# Shaping a nanobody against an ArnR1-like winged helix-turn-helix protein

The target was an ArnR1-like winged helix-turn-helix domain-containing protein from Eubacteriales, possibly represented here by a single domain.

Target sequence: MSPKQEDIFLHLYAKFKPIDKFFAVKILEDLIIKGELYIEEIYLIFSNRKKAKIRKIIDELYKNHLIQETDKNNKKIYKITNSGEQLIMESYKNHPFF

The site was a mostly helical surface, with hydrophobic side chains bordered by polar and charged ones. The binder was a nanobody.

Starting design: DVQLVESGGGLVQPGGSLRLSCAASESNVRLLNVAWYRQGPGEQRELVAVIFRSGNTFYADSVKGRFTISRDNAKNMVYLLMSNLRPEDTAVYYCNRFLSTPWGQGTQVTVSS

Computed backbone of the complex, before any changes:
Amino acid sequence: MSPKQEDIFLHLYAKFKPIDKFFAVKILEDLIIKGELYIEEIYLIFSNRKKAKIRKIIDELYKNHLIQETDKNNKKIYKITNSGEQLIMESYKNHPFF
Amino acid sequence: DVQLVESGGGLVQPGGSLRLSCAASESNVRLLNVAWYRQGPGEQRELVAVIFRSGNTFYADSVKGRFTISRDNAKNMVYLLMSNLRPEDTAVYYCNRFLSTPWGQGTQVTVSS
């Protein structure tokens, strides 16, 4: 892990409660699997529940450069960054239930 | 309907090298996130290496510095080059799309003196 990626991981880890890390990991996993998702598709990961929390998690992921946001069809679309890929893999290393 | 097929396993002495191959069909390998996993005798399956669509790579600590995952888009292949092999690397090795099921048959790697 590069020094910049390690700093982002430590920052993100300090800001998330354990349950929010679960949601963050799940969002990153689905972005890996599907490539890119609109916000509505991200909400569907959690059956349209906890939208305010999910939005805050998305904002934090974006602020920390773990996901990127672009415009597609006049809507915001999200995809994972290289830093986000590294974070998910560090999560697997430190969480052996994977 | 199998998209990825493993090959290249065998018997090798400690300190030796072996290259495993993962052949993609019906999909362009450059559009895939591909992972190698392994399962040793009596052990749980563990993640070994990933190559993301982006080209970014990840390695388990147990193999970092000894194994290299790579992609050849022209041949539509992913490789796992294993160097400085140890008896604890003995396992059935599987390639699969990262975070995907089902699993193939795998390829046996045996490291024995």

All structures and binding effects described here were inferred by computation, not observed in experiments. Residues are numbered sequentially along each chain, not by an antibody scheme.

In the starting model, the nanobody's CDR1 loop reached target I32, CDR2 lay across target I32, N82, E85 and M89, and CDR3 covered target E29, I32, I33, M89 and Y92. Each step mutated the current lead, meaning the best design so far, and was judged against it.

## Binder positions 33, 54 and 58

Step 1, F58Y, left the ranking about level. Tyrosine rested on target M89 as phenylalanine had, and the backbone of binder T57 gained a hydrogen bond to target Q86. Aromatic rings pair well with methionine's polarizable sulfur, and the added hydroxyl seemed to matter little. The starting design remained the current lead.

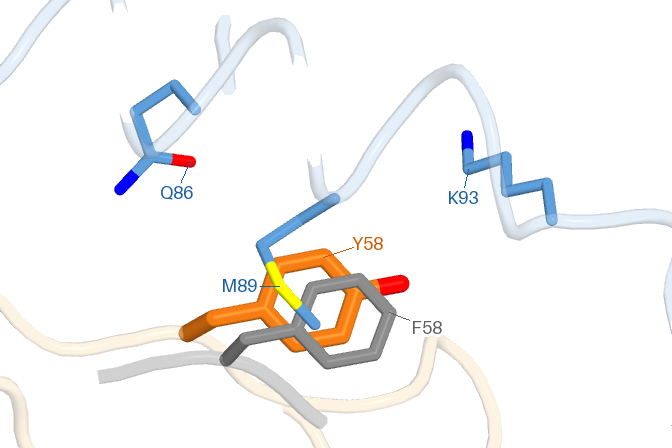
F58Y near target Q86, M89 and K93, with the old side chain in gray, the new one in orange and target residues in blue. Throughout, dashed lines are the polar contacts of just the one model drawn; a bond that most other predictions lack is treated as absent in the text.

In step 2, N33D ranked lower and was dropped. Asparagine had hydrogen-bonded to the backbone of target I32, whereas aspartate only grazed that residue. Binder R53 picked up a bond to the same backbone, and binder F58 met target K93, without making up the difference. Placing a negative charge beside a hydrophobic residue and backbone carbonyls may have been the cost.

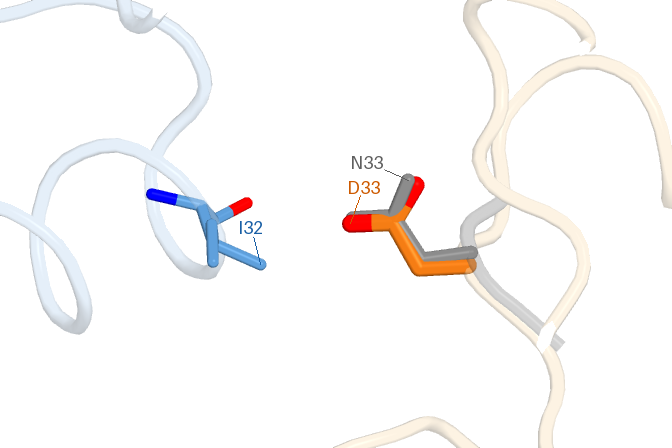
N33D beside target I32.

F58L, in step 3, was predicted to impair binding and was not kept. Leucine still reached target M89 and added Q86, but the surrounding packing shifted. Despite a few new contacts elsewhere, binder F52 lost target M89, and binder F98 lost target M89 and Y92. A flat ring at position 58 may have helped seat these other rings.

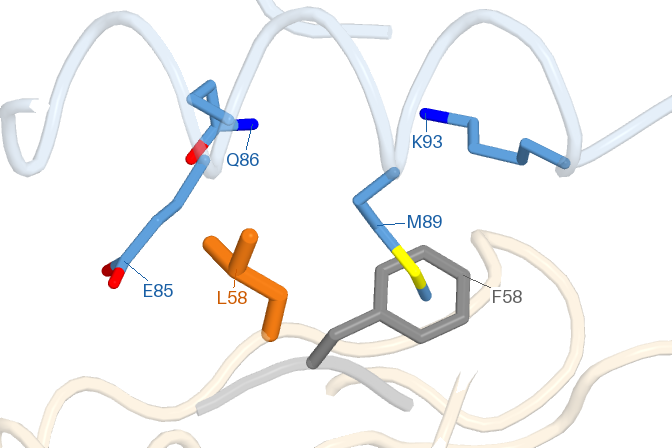
F58L among target E85, Q86, M89 and K93.

Step 4 combined N33G+S54P+F58Y and ranked far lower. The model could not place this variant reliably on the target. Glycine removed the side chain that had bonded to target I32, and proline removed the hydroxyl that had bonded to target E85. Both can also reshape a loop. F58Y had been neutral alone, which cast suspicion on the other two without separating them.

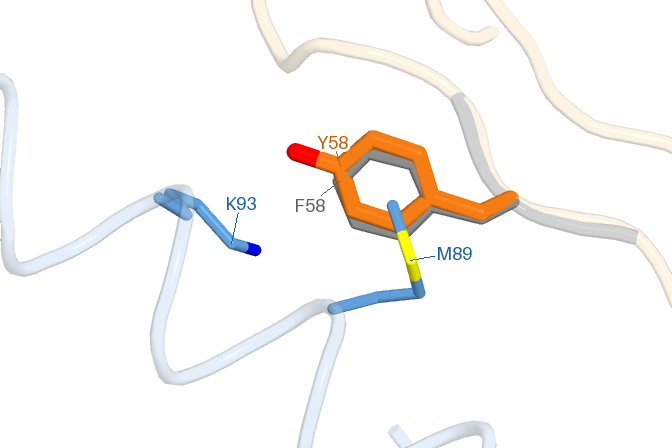
F58Y near target M89 and K93, with the variant superimposed on the earlier design's pose.

With S54A, step 5 ranked lower. Serine's hydrogen bond to target E85 disappeared, and alanine made no lasting contact in its place, although binder L47 gained packing against target M89. Since the two side chains differ only by a hydroxyl, a donor for that carboxylate appeared to be useful.

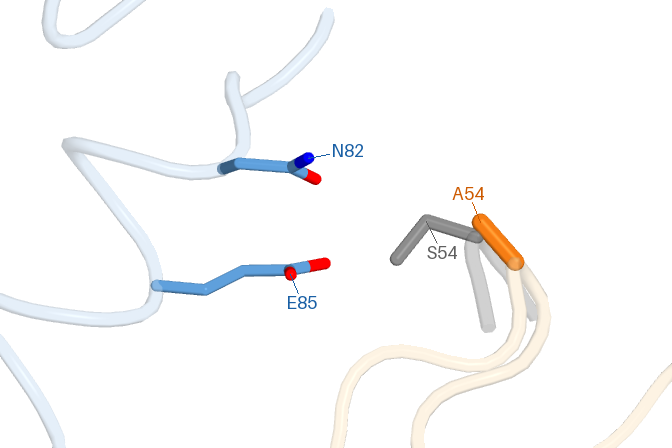
S54A beside target N82 and E85.

Step 6, N33Y, was predicted to impair binding severely. Asparagine had bonded to the backbone of target I32, but the tyrosine variant gave no dependable complex to inspect. Its large ring plausibly needed more room than this position offered. The starting design was still the current lead.

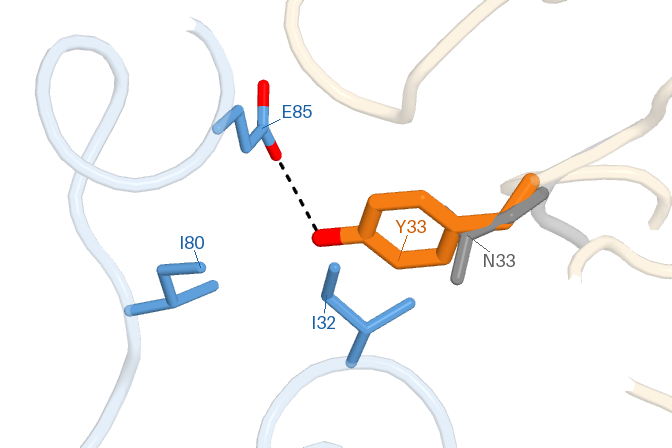
N33Y near target I32, I80 and E85.

## The base of CDR3

Step 7 introduced T101G, which ranked higher and became the current lead. Neither threonine nor glycine held a steady contact with the target, so the effect was probably indirect. Binder S100 now packed against target I33, and framework Y37 against the target's F98. An unfavorable approach between binder K64 and target K93 disappeared, as did the contact of the binder's own F98 with target I32. Glycine allows backbone angles that threonine resists, which may have let CDR3 settle differently.

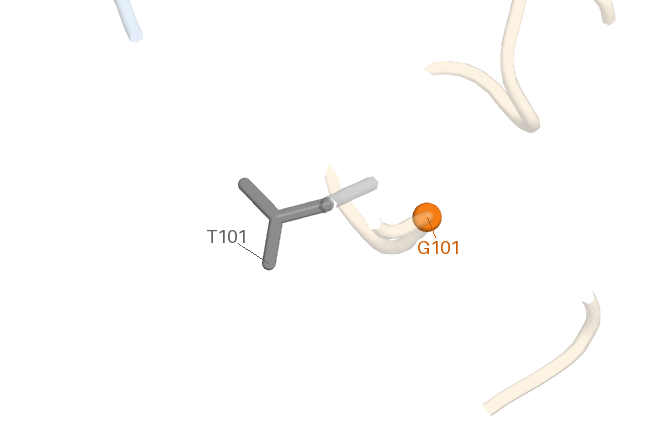
T101G, with no target residue near enough to be drawn.

## CDR2 facing target I32, E85 and M89

N56E, in step 8, ranked far lower. Asparagine had hydrogen-bonded to target E85, and with glutamate the binder's placement became uncertain. The likely reason was that a hydrogen-bond donor had given way to a longer, negatively charged side chain facing another carboxylate.

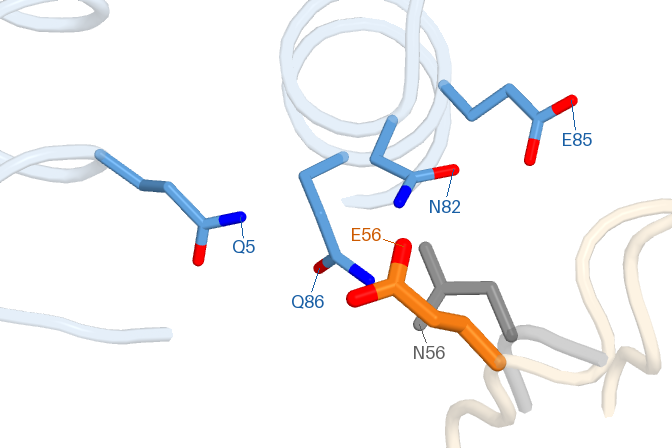
N56E near target N82, E85 and Q86.

Step 9 tried F52W, and the ranking fell sharply. Phenylalanine had touched target I32, E85 and M89 at once, bridging two helical stretches of the site. The tryptophan variant yielded no trustworthy arrangement. Its double ring preserved aromatic character but may have been too bulky for the space.

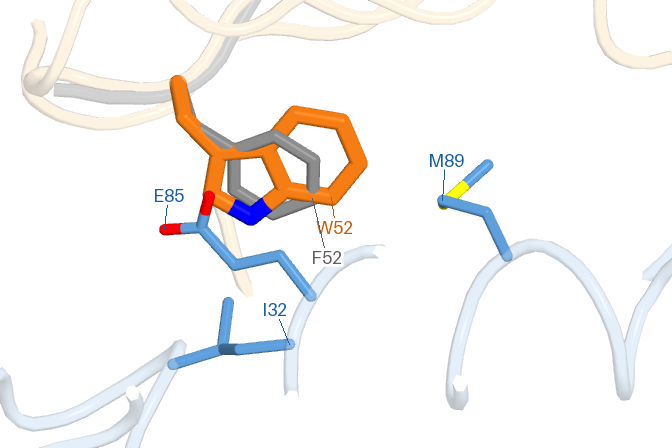
F52W against target I32, E85 and M89, overlaid on the earlier design's pose.

In step 10, F52V+F58P+S100T was predicted to impair binding greatly. In the current lead, binder F52 had bridged the site, F58 had lain against target Q86 and M89, and S100 against target I33. The variant had no well-defined position on the target. Losing both CDR2 rings was a plausible cause, though no single mutation could be blamed.

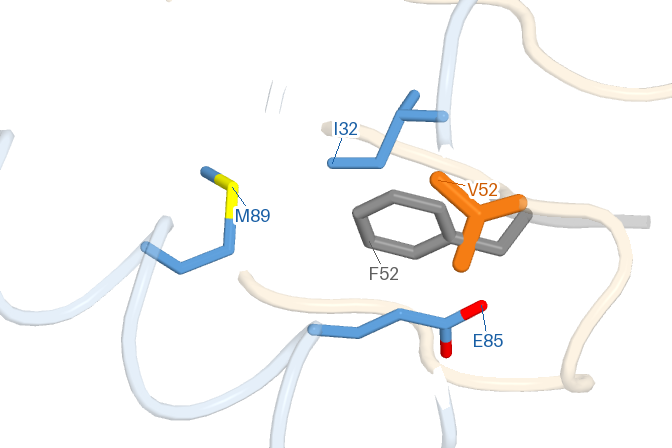
F52V near target I32, E85 and M89, with the variant placed in the earlier design's pose.

F52H followed in step 11 and ranked far lower. No reliable complex remained to compare with phenylalanine's packing. Histidine is also a flat ring, but it is smaller and more polar, and probably made a poor partner for target I32 and M89.

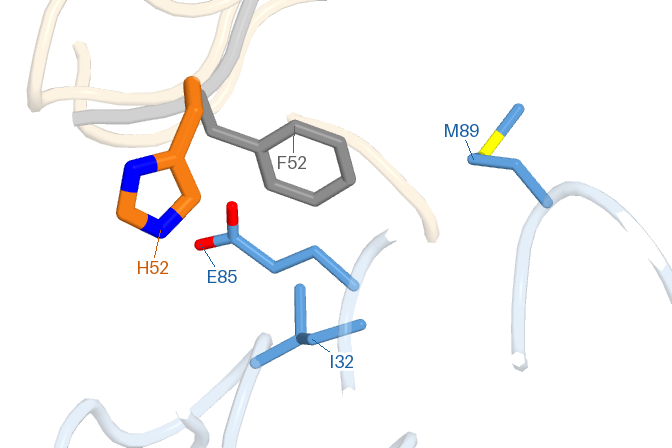
F52H beside target I32, E85 and M89, superimposed on the earlier design's pose.

Step 12, F52R, also ranked far below the current lead. Arginine could in principle have paired with target E85, yet the model found no convincing way to dock it. A flexible, charged chain was presumably no substitute for a ring lying between hydrophobic residues.

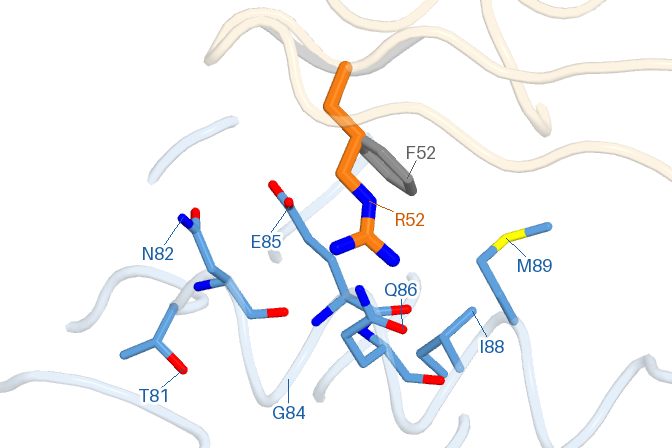
F52R near target N82, E85, I88 and M89, laid over the earlier design's pose.

For F52Y, in step 13, the prediction was a large impairment of binding. One added hydroxyl was enough to turn phenylalanine's bridging arrangement into an uncertain one. That group may have lacked room or a hydrogen-bonding partner. The same mutation had been tolerated at position 58, suggesting that position 52 was far stricter about size and polarity. The current lead still carried only T101G.

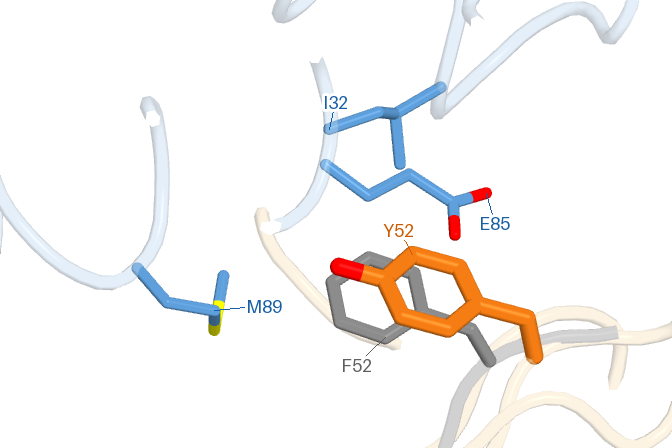
F52Y among target I32, E85 and M89.

## CDR3 and its CDR2 neighbors

Step 14, L99F, ranked about the same and was not adopted. Phenylalanine kept leucine's contacts with target E29, I32, I33 and Y92 but lost target F97. Binder R53 and T57 gained hydrogen bonds to target I33 and Q86, respectively, while binder S100 lost its packing on I33. This patch seemed to accept a larger hydrophobic residue without rewarding it.

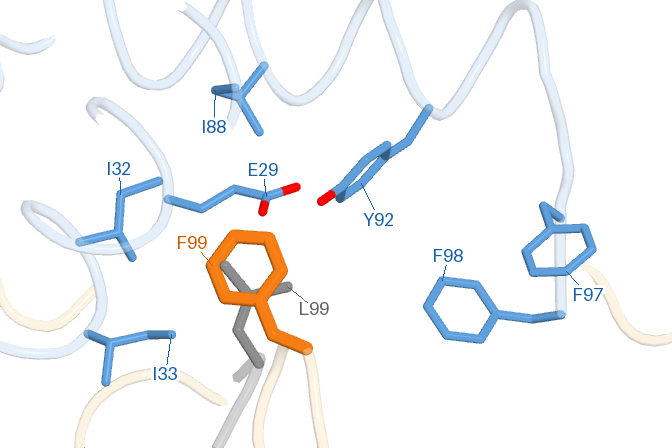
L99F near target E29, I32, I33, Y92 and F97.

Step 15 brought together F52K+S54Y+L99I and ranked far lower. The mutations altered the central ring, a hydrogen-bond donor to target E85 and the broadly packed CDR3 leucine, and no credible complex emerged. Earlier results made F52K a natural suspect, but this step could not show whether either companion was tolerable alone.

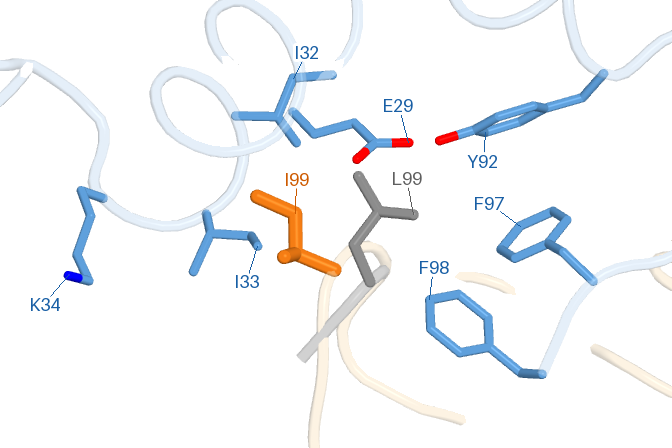
L99I near target E29, I32, I33 and Y92, with the variant overlaid on the earlier design's pose.

R53H+F58S+F98Y, in step 16, was predicted to impair binding heavily. Beforehand, binder R53 had only brushed target G35, while binder F58 and F98 had both packed against target M89 and reached Q86 and Y92, respectively. The variant's contacts could not be assigned with confidence. Removing one ring near M89 and making another more polar may have been responsible, though the mutations were not tested separately.

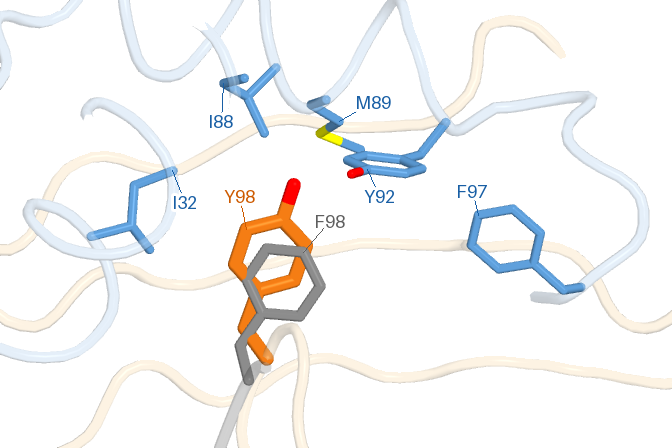
Binder mutation F98Y near target I32, I88, M89 and Y92.

## The loops around target I32, I33 and M89

In step 17, N33S was predicted to improve binding, and it joined T101G in the current lead. Serine gave up asparagine's hydrogen bond and only skimmed target I32. Binder R53 gained a bond to the backbone of target G35, while binder Y37 lost the target's F98. These exchanges did not clearly explain the gain, but they showed that the original bond was dispensable in the model. Together with the aspartate and tyrosine results, they suggested a preference for a small, uncharged side chain.

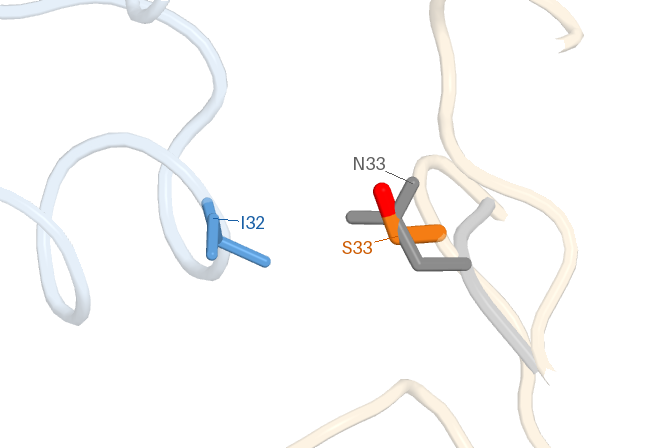
N33S beside target I32.

Step 18, L99T, ranked lower and was set aside. Leucine had spanned target E29, I32, I33 and Y92, whereas threonine made only glancing contact with I33. Binder S33 gained packing and a hydrogen bond with target I32, and binder F58 reached target K93. These apparently could not repay the hydrophobic coverage lost with a shorter, more polar residue.

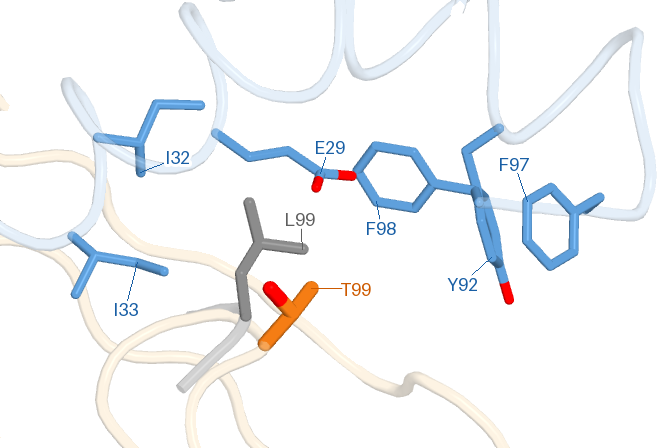
L99T near target E29, I32, I33 and Y92.

With R53N+F58W+S100T, step 19 ranked higher and became the current lead. Asparagine at position 53 surrendered arginine's contacts with target G35. Tryptophan kept the packing on target M89, and threonine kept that on target I33. Elsewhere, binder Y37 regained the target's F98, binder Q44 met target F97, and binder N56 packed against target N82. A broader ring and an extra methyl group may have improved the fit, but the credit belonged to the combination.

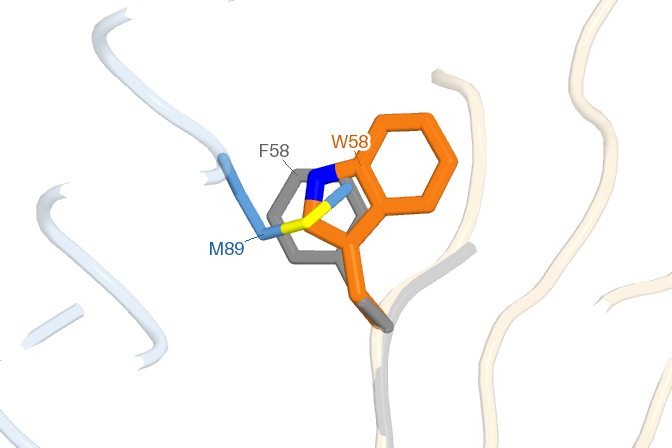
F58W against target M89.

## The assembled interface

The best design overall carried N33S+R53N+F58W+S100T+T101G. It ranked far higher than the start, and its interface was predicted with confidence.

Final design: DVQLVESGGGLVQPGGSLRLSCAASESNVRLLSVAWYRQGPGEQRELVAVIFNSGNTWYADSVKGRFTISRDNAKNMVYLLMSNLRPEDTAVYYCNRFLTGPWGQGTQVTVSS

Binder F52, S54, N56, F98 and L99 all survived unchanged. Around them, binder L32 packed against target K34, and binder R97 hydrogen-bonded to the backbone of target I33. The framework met the target's C-terminal loop, with binder Q44 and E46 against target F97, and binder Y37 and L47 against target F98.

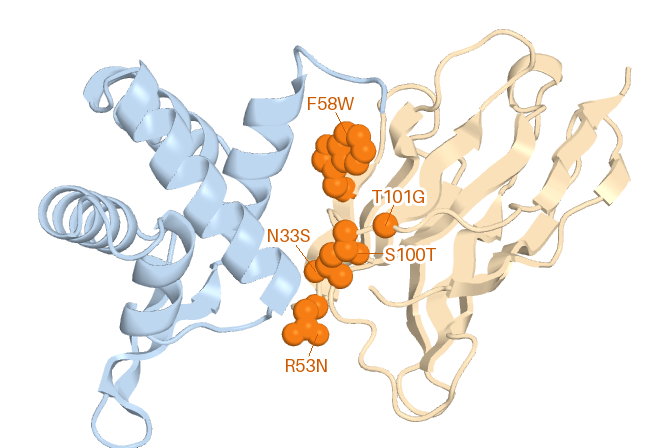
The whole final complex, with the target in pale blue, the binder in pale orange and side chains that differ from the start as orange spheres.

## What this target wants from a binder

The predictions favored hydrophobic coverage of target I32, I33, M89 and Y92. On the binder, that meant phenylalanine specifically at 52, an aromatic ring at 58, and a sizeable nonpolar residue such as leucine or phenylalanine at 99. Binder F98 also lay in this core, although it was never mutated alone. Beside the core, the predictions favored neutral hydrogen-bond donors for target E85, supplied by binder S54 and N56.

At the margins, they favored serine at binder position 33 and glycine at 101, while N53, W58 and T100 were supported only as a set. They argued against every tested replacement of binder F52, acidic residues at 33 or 56, a bulky ring at 33, loss of the hydroxyl at 54 or the ring at 58, and a short polar side chain at 99.